# Substitutions in a minibinder against a DegV family protein

The target is a DegV family protein from Veillonellaceae.

Target sequence: MIHFLLDSTSAIPESYLEQHENVHVVPLTISINQEYIPESDVTIEKVIECSERDKKTVPTSQPSTGDFLQAFSNVPEEDPVIVLCLTSAVSGTYNGAVLAARQSGRKNICVLDSRTTAIGMLQLLEDGIELAQSNLAFDEVCKKLFDLTFHMRTEFTVDTLDYLYRGGRIGKAASLIGGILKIRPVIYLNPNNEVDVLAKVRTEKKAIASMVKYLEENSPCKRIGVVHIENEEGGKSLQAKLQELYPENEVTLTTGTPVLASYLGPGLLGIIFESAK

Starting minibinder: MEDLLFKLHMALQGYGEGGQDPEELRYYVKKAKDFVKNSDVAEEKKKHLRLVIKIAEDYLEEISQ

Folding the sequences together gives this model.
């Protein structure tokens, strides 16, 4: 049986884990009162409160080597494991998982950089589960899922670049920092898996139009999701818009996690999709 | 290039029966470096391969101390 291990930024619902015995989560942690605790024990509201109060990034940490080794040991040694990590553009989780897999001495662990996060990791998980139900050898499942990571598209607009800047995760969007005019940036993970600028606009409405244009340019899509952080109204509105434009797809809506709130801040609105092209 | 990138990834992780042998990793690093040097594929497309080569080389240097 193939097991899947995802980091906590995937935001996999507890009900999903209850229905899938072969799906596991390894937590990232957040520093609250100088103590690193699992992000599942922290609210987005607390993270934003701390960051705004202190005018500092709330520190996060990738899962430890011990956390990965413990998760591996909980899977029968004969059962192969696929690890899906959030994009290496913003986190060392992928590199840490690779080193933990090698340190484990297990020969049946495949660690993948998902090149996305949040709902996009769940999209890839669903692809992995579908592939695991085939008569494919494990390494062929891994290769096909690896190839699918290059089809992931992640785009979002934020209220401010301050969270990305303070956290050192701004990437090529640093080019926007010297701007005199107030802008509402549209950011994406570019083909090189880097944080980059997709568009420079002045309103959320224009940011959404830019994101929808990018989605359309990469259609058809196998899966489409909307993510938000403290922007439920915007998230629901965008989900409804995309559901009307793409009636063949089930357009999902999810809330980003506390770790992602530390990186991106409140007001985030994003589209994460899997291009079929 | 995606096949080569995948094989280098798997070698870096120690996947498979021979995966703990650093010679397998050295082999795929060499093939990947030759591809980067000799291929007509656009430099932007090679960027991911260079990143994984760098990680692999750092690992190999570390264990050769």
């Amino acid at each position: 049986m193939i097991h899947f291990l995802l980091d906590s930024t995937s935001a996999i619902p507890e009900s999903y884990l209850e229905q899938h015995e072969n799906v596991h989560v390894v937590p990232l942690t957040i520093s609250i009162n100088q103590e690193y605790i699992p992000e599942s024990d922290v609210t987005i509201e607390k993270v934003i409160e701390c960051s705004e109060r202190d005018k500092k990034t709330v520190p996060t940490s990738q899962p430890s080597t011990g956390d990965f080794l413990q998760a591996f040991s909980n899977v029968p040694e004969e059962d192969p494991v696929i690890v899906l990590c959030l994009t290496s553009a913003v986190s060392g989780t992928y590199n840490g998982a690779v080193l933990a897999a090698r340190q484990s001495g297990r020969k049946n662990i495949c660690v993948l950089d998902s090149r996305t996060t949040a709902i996009g990791m769940l999209q890839l998980l669903e692809d992995g589960i579908e592939l695991a139900q085939s008569n494919l050898a494990f390494d062929e499942v891994c290769k096909k899922l690896f190839d699918l990571t290059f089809h992931m598209r992640t785009e979002f607009t934020v209220d401010t670049l301050d969270y990305l800047y303070r956290g050192g995760r701004i990437g090529k969007a640093a080019s926007l920092i010297g701007g005199i005019l107030k802008i509402r940036p549209v950011i994406y993970l570019n083909p090189n898996n880097e944080v980059d600028v997709l568009a420079k606009v002045r309103t959320e409405k224009k940011a959404i139009a830019s994101m929808v244009k990018y989605l359309e340019e990469n259609s058809p899509c196998k899966r489409i999701g909307v993510v938000h952080i403290e922007n439920e109204e915007g998230g629901k509105s965008l989900q409804a818009k995309l559901q009307e434009l793409y009636p063949e797809n089930e357009v999902t809506l999810t809330t980003g996690t506390p770790v992602l709130a530390s990186y991106l801040g409140p007001g985030l609105l994003g589209i994460i999709f899997e291009s079929a092209k | 290039m995606e096949d080569l990138l995948f094989k280098l990834h798997m070698a870096l992780q120690g996947y498979g029966e021979g995966g703990q042998d650093p010679e397998e990793l050295r082999y795929y690093v060499k093939k990947a470096k030759d591809f980067v040097k000799n291929s007509d594929v656009a430099e932007e497309k090679k960027k991911h391969l260079r990143l994984v080569i760098k990680i692999a080389e750092d690992y190999l240097e570390e264990i050769s101390q």

All structures and binding effects here come from computation, not experiment.

## L5I, A11I and E17F

The starting minibinder serves as the template, meaning the best design so far. How does it respond to L5I, A11I and E17F together? Predicted affinity falls sharply. In the template, Leu5 rests on target Phe146 and Phe150, the Ala11 backbone hydrogen-bonds to target Arg102, and Glu17 lies against target Lys107. The mutant cannot be placed reliably on the target, and no single substitution can be blamed.

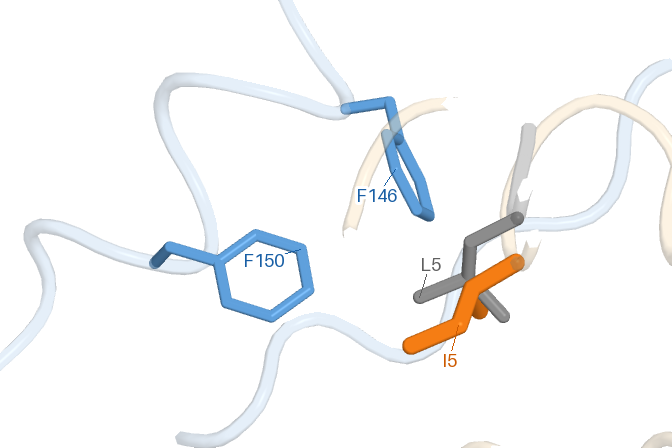
L5I beside target Phe146 and Phe150, with the old side chain gray, the new one orange and target residues blue. In every panel, a dashed line is a polar contact in that particular model; the text goes by what most predictions agree on, which may be fewer bonds.

## E17Q

What happens when E17Q removes a negative charge from the binder's loop? Computed binding is essentially unchanged, so the template stays. Glu17 leans on target Lys107, whereas Gln17 only grazes it, suggesting that this contact contributes little.

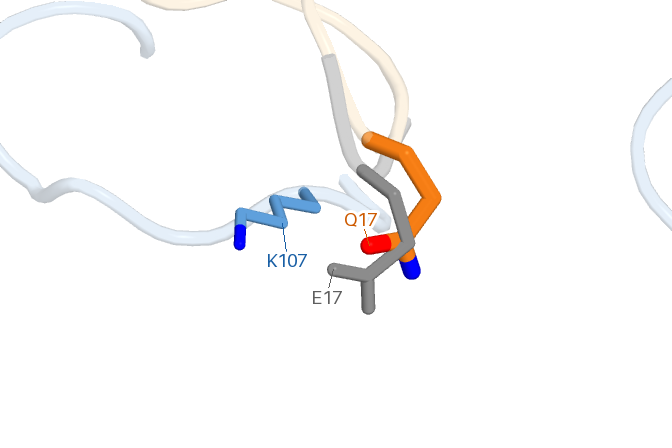
E17Q beside target Lys107.

## L5I, K47F and Y59E

How does a mutant with L5I in helix 1 and K47F and Y59E in helix 3 fare? The combination is predicted to be harmful. Besides altering Leu5, it removes Lys47's salt bridge to target Glu194 and replaces Tyr59, which packs against and hydrogen-bonds to target Arg102. Any of these could matter, but the model finds no dependable binding position.

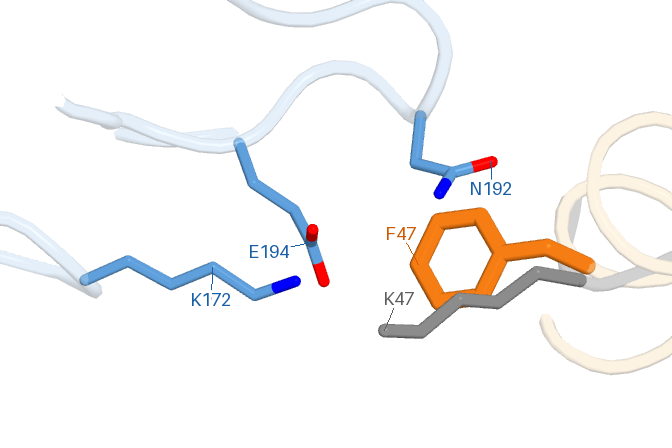
K47F, overlaid on the template's pose, with target Lys172, Asn192 and Glu194.

## H9Y, Q13E and E44D

What follows from combining H9Y, Q13E and E44D? Computed binding goes down. The template's His9 hydrogen-bonds to target Tyr94 and touches Phe146, while Glu44 only brushes target Asn192. Gln13 sits against target Val98, Cys110 and Val111, hydrogen-bonding to the Val111 backbone. A charge may suit those nonpolar neighbors poorly, but the mutant's placement is uncertain and the three effects cannot be separated.

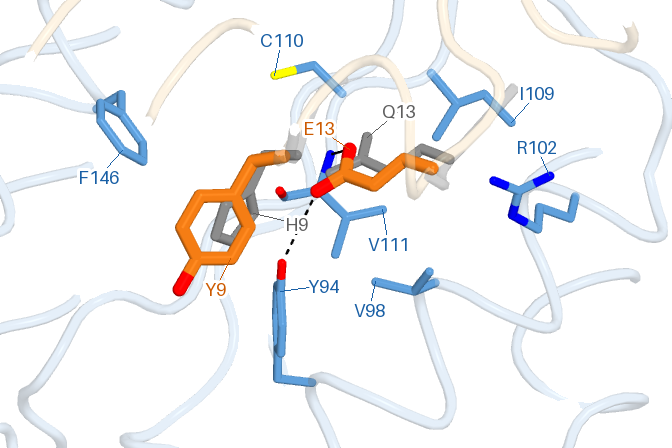
Q13E and H9Y with target Tyr94, Val98, Cys110, Val111 and Phe146.

## G16N

What does G16N do in the binder's loop? It causes a large fall in predicted affinity. Gly16 makes a backbone-to-backbone hydrogen bond with target Lys107, and the mutant has no convincing bound arrangement. Asparagine has the same backbone groups, so the loop may depend on glycine's small size or conformational freedom.

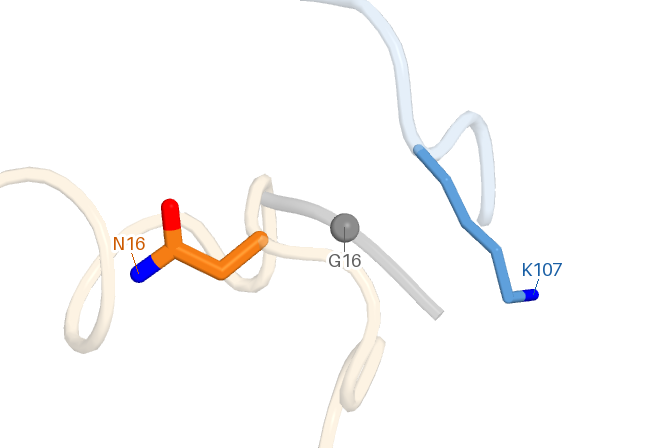
G16N, overlaid on the template's pose, beside target Lys107.

## F6A

How does F6A, in helix 1, affect the binder? Computed binding goes down steeply. Phe6 lies across target Cys142, Lys143 and Phe146, a helical surface that alanine's methyl group could scarcely cover. The mutant no longer docks convincingly, which suggests that the ring is a hydrophobic anchor.

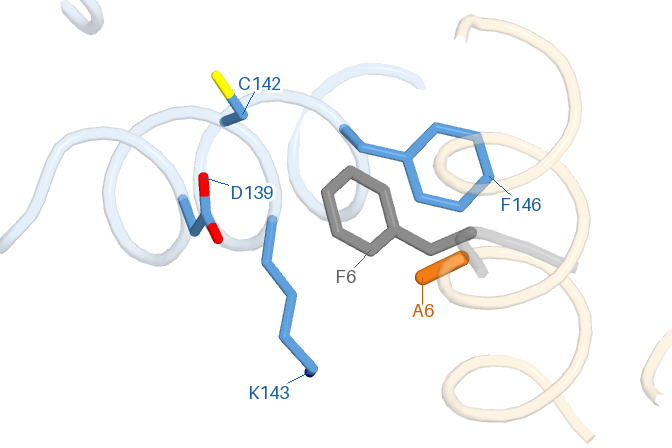
F6A with target Asp139, Cys142, Lys143 and Phe146.

## D3Y, L5M and Q13R

Where do D3Y, L5M and Q13R leave helix 1? Together they are predicted to be very harmful. Asp3's salt bridge with target Lys143 cannot survive as tyrosine, Leu5's aromatic neighbors would meet a different shape, and a long, charged arginine replaces Gln13 beside target Val98 and Val111. Without a trustworthy model of the complex, the cause remains open.

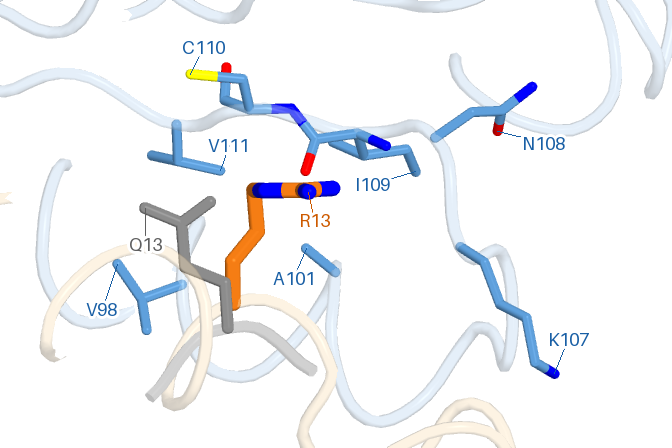
Q13R, overlaid on the template's pose, with target Val98, Cys110 and Val111.

## G14Y

What is the effect of G14Y on the binder's loop? Predicted affinity falls a long way. Gly14 makes only glancing contact with target Arg102, Arg106 and Lys107, so it has few interactions to lose. The mutant's position is unresolved, but a ring may crowd the site or distort a turn that needs glycine.

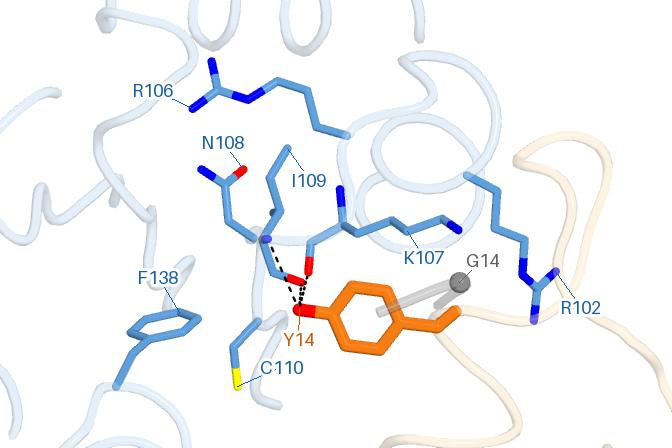
G14Y with target Arg102, Arg106 and Lys107.

## Q13D

What does Q13D do on its own? It is predicted to be strongly harmful, and no reliable complex emerges. Aspartate lacks the amide with which Gln13 can donate a hydrogen bond to the target's Val111 backbone. It would also bring a charge against target Val98 and Cys110, where shedding water is probably costly.

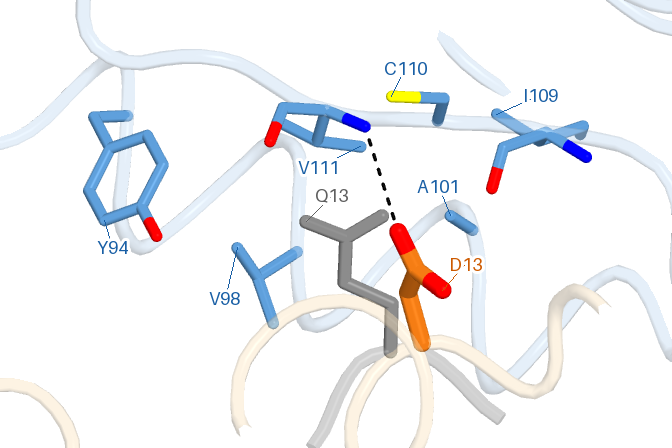
Q13D with target Val98, Ile109, Cys110 and Val111.

## Q13A

And what does Q13A do at the same position? Predicted affinity rises, and this mutant becomes the template. Ala13 gives up glutamine's hydrogen bond and only lightly touches its surroundings, including target Val98, Ala101, Ile109 and Val111. Binder Ile55 gains contact with target Tyr94, while binder Tyr15 leaves target Lys107.

The hydrogen bond is apparently dispensable, so aspartate's charge is the likelier explanation for its result. A small, neutral side chain may let the helix settle better, which also fits the mutants containing Q13E and Q13R.

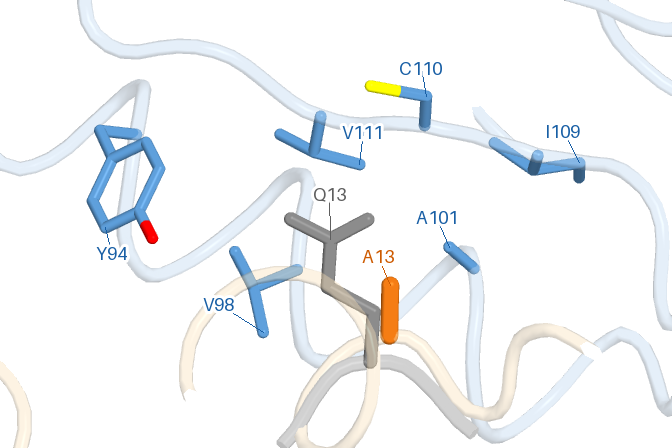
Q13A with target Val98, Ala101, Ile109 and Val111.

## H9T

With Ala13 in place, what does H9T bring? Computed binding goes up greatly, and the substitution joins the template. Like histidine, Thr9 touches and hydrogen-bonds to target Tyr94, but it no longer packs against Phe146. In binder helix 3, Ile55 shifts from target Tyr94 to Leu99, and Tyr59 regains a hydrogen bond to target Arg102. The local contacts alone do not explain the gain; a smaller residue may allow a better overall fit.

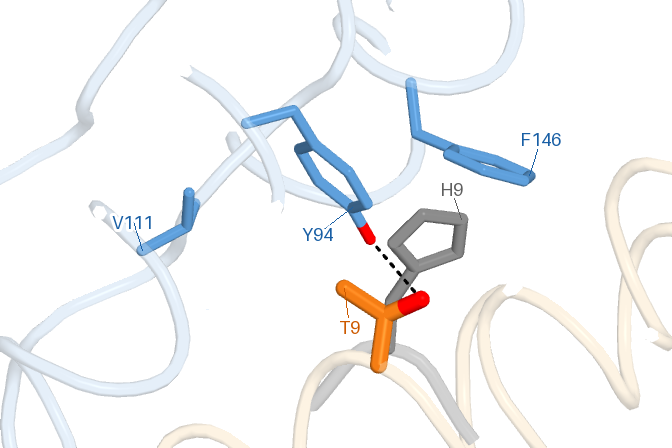
H9T with target Tyr94, Val111 and Phe146.

## G14Y, D21L and E44I

How does this template take G14Y together with D21L and E44I? Predicted affinity falls heavily, and the binding geometry becomes uncertain. Binder Asp21 only skims target Arg102, but Glu44 in this template has a salt bridge to target Lys172, which isoleucine cannot form. G14Y is damaging by itself in the starting design, so it may be enough to explain the result.

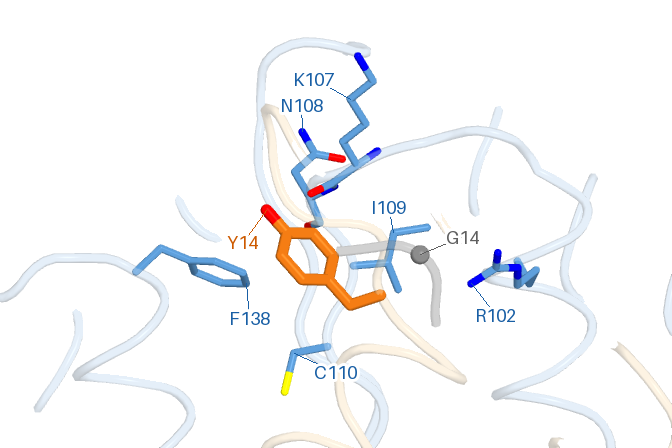
G14Y, overlaid on the template's pose, with target Arg102, Lys107 and Asn108.

## L12V, G18L and H48F

What comes of making L12V, G18L and H48F at once? The set is predicted to be helpful, and all three enter the template. His48 touches target Asp113 and hydrogen-bonds to Arg115; Phe48 forgoes that bond and packs against target Tyr94, Asp113, Phe146 and Phe150. Val12 trades leucine's contact with target Val98 for a backbone hydrogen bond to Arg102. Position 18 makes no lasting target contact before or after.

Binder Tyr15 gains packing on target Ile109 and Cys110 and a hydrogen bond to Asp139. Meanwhile, binder Thr9 and Ala11 lose their hydrogen bonds to Tyr94 and Arg102, and Glu2 leaves Phe150. Aromatic packing by Phe48 is a plausible source of the gain, but no mutant isolates it.

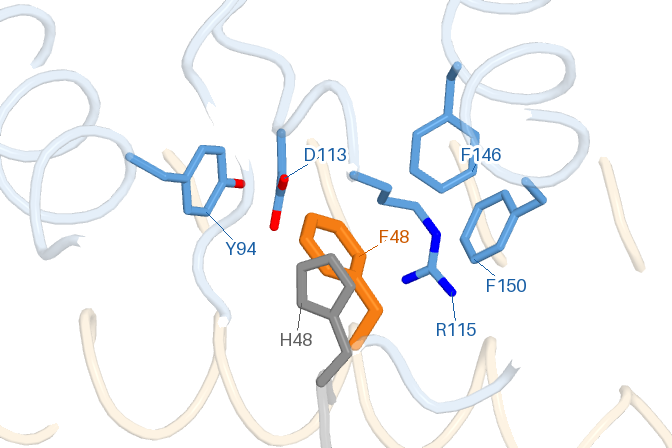
H48F with target Tyr94, Asp113, Arg115, Phe146 and Phe150.

## L51H

What difference does L51H make in helix 3? It is predicted to be harmless but no real help, so the template keeps leucine. His51 preserves Leu51's contact with target Tyr94 and adds a hydrogen bond to Asn95. The cost of taking a polar ring out of water may offset that bond.

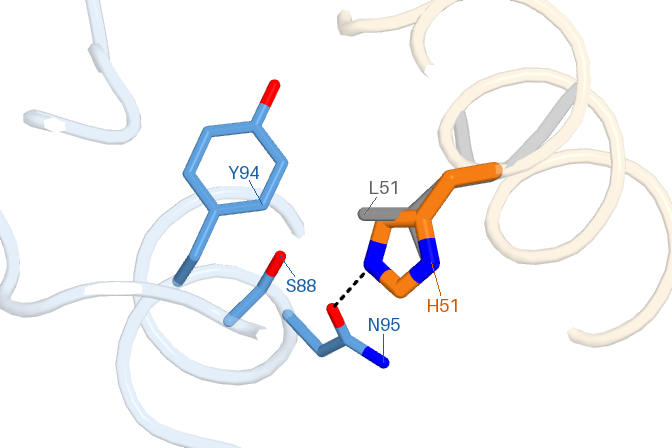
L51H with target Ser88, Tyr94 and Asn95.

## What the predictions favor

The best design carries H9T, L12V, Q13A, G18L and H48F. Its predicted binding is far better than the starting minibinder's, and its interface is modelled with confidence.

Final minibinder: MEDLLFKLTMAVAGYGELGQDPEELRYYVKKAKDFVKNSDVAEEKKKFLRLVIKIAEDYLEEISQ

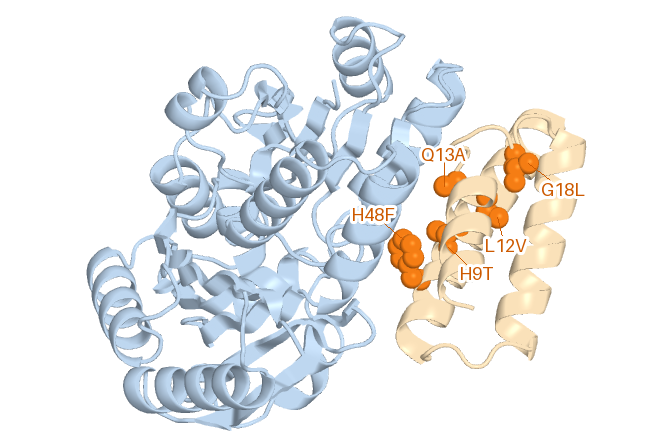
The final complex, with the target pale blue, the binder pale orange and side chains that differ from the start as orange spheres.

The predictions favor hydrophobic coverage of the target's aromatic residues. Binder Phe6 and Leu5 lie on target Phe146, while Phe48 spans Tyr94, Phe146 and Phe150. Binder Leu51, Val52 and Ile55 also meet Tyr94, and Tyr59 rests on target Leu99 and Arg102. Of these, Phe6 has the clearest individual support for a large side chain, while position 51 also accepts histidine.

Elsewhere, smaller is favored: threonine over histidine at binder position 9, alanine at 13, and glycine at 14 and 16. That loop sets Tyr15 against target Cys110, Phe138 and Asp139, and bonds through its backbone to Lys107. Binder Lys47 pairs with target Glu194, though its value is not tested alone.

The changes to avoid are trimming Phe6 to alanine, putting charge at position 13, and enlarging Gly14 or Gly16. For this target, the predictions appear to reward a close fit more than extra side-chain hydrogen bonds.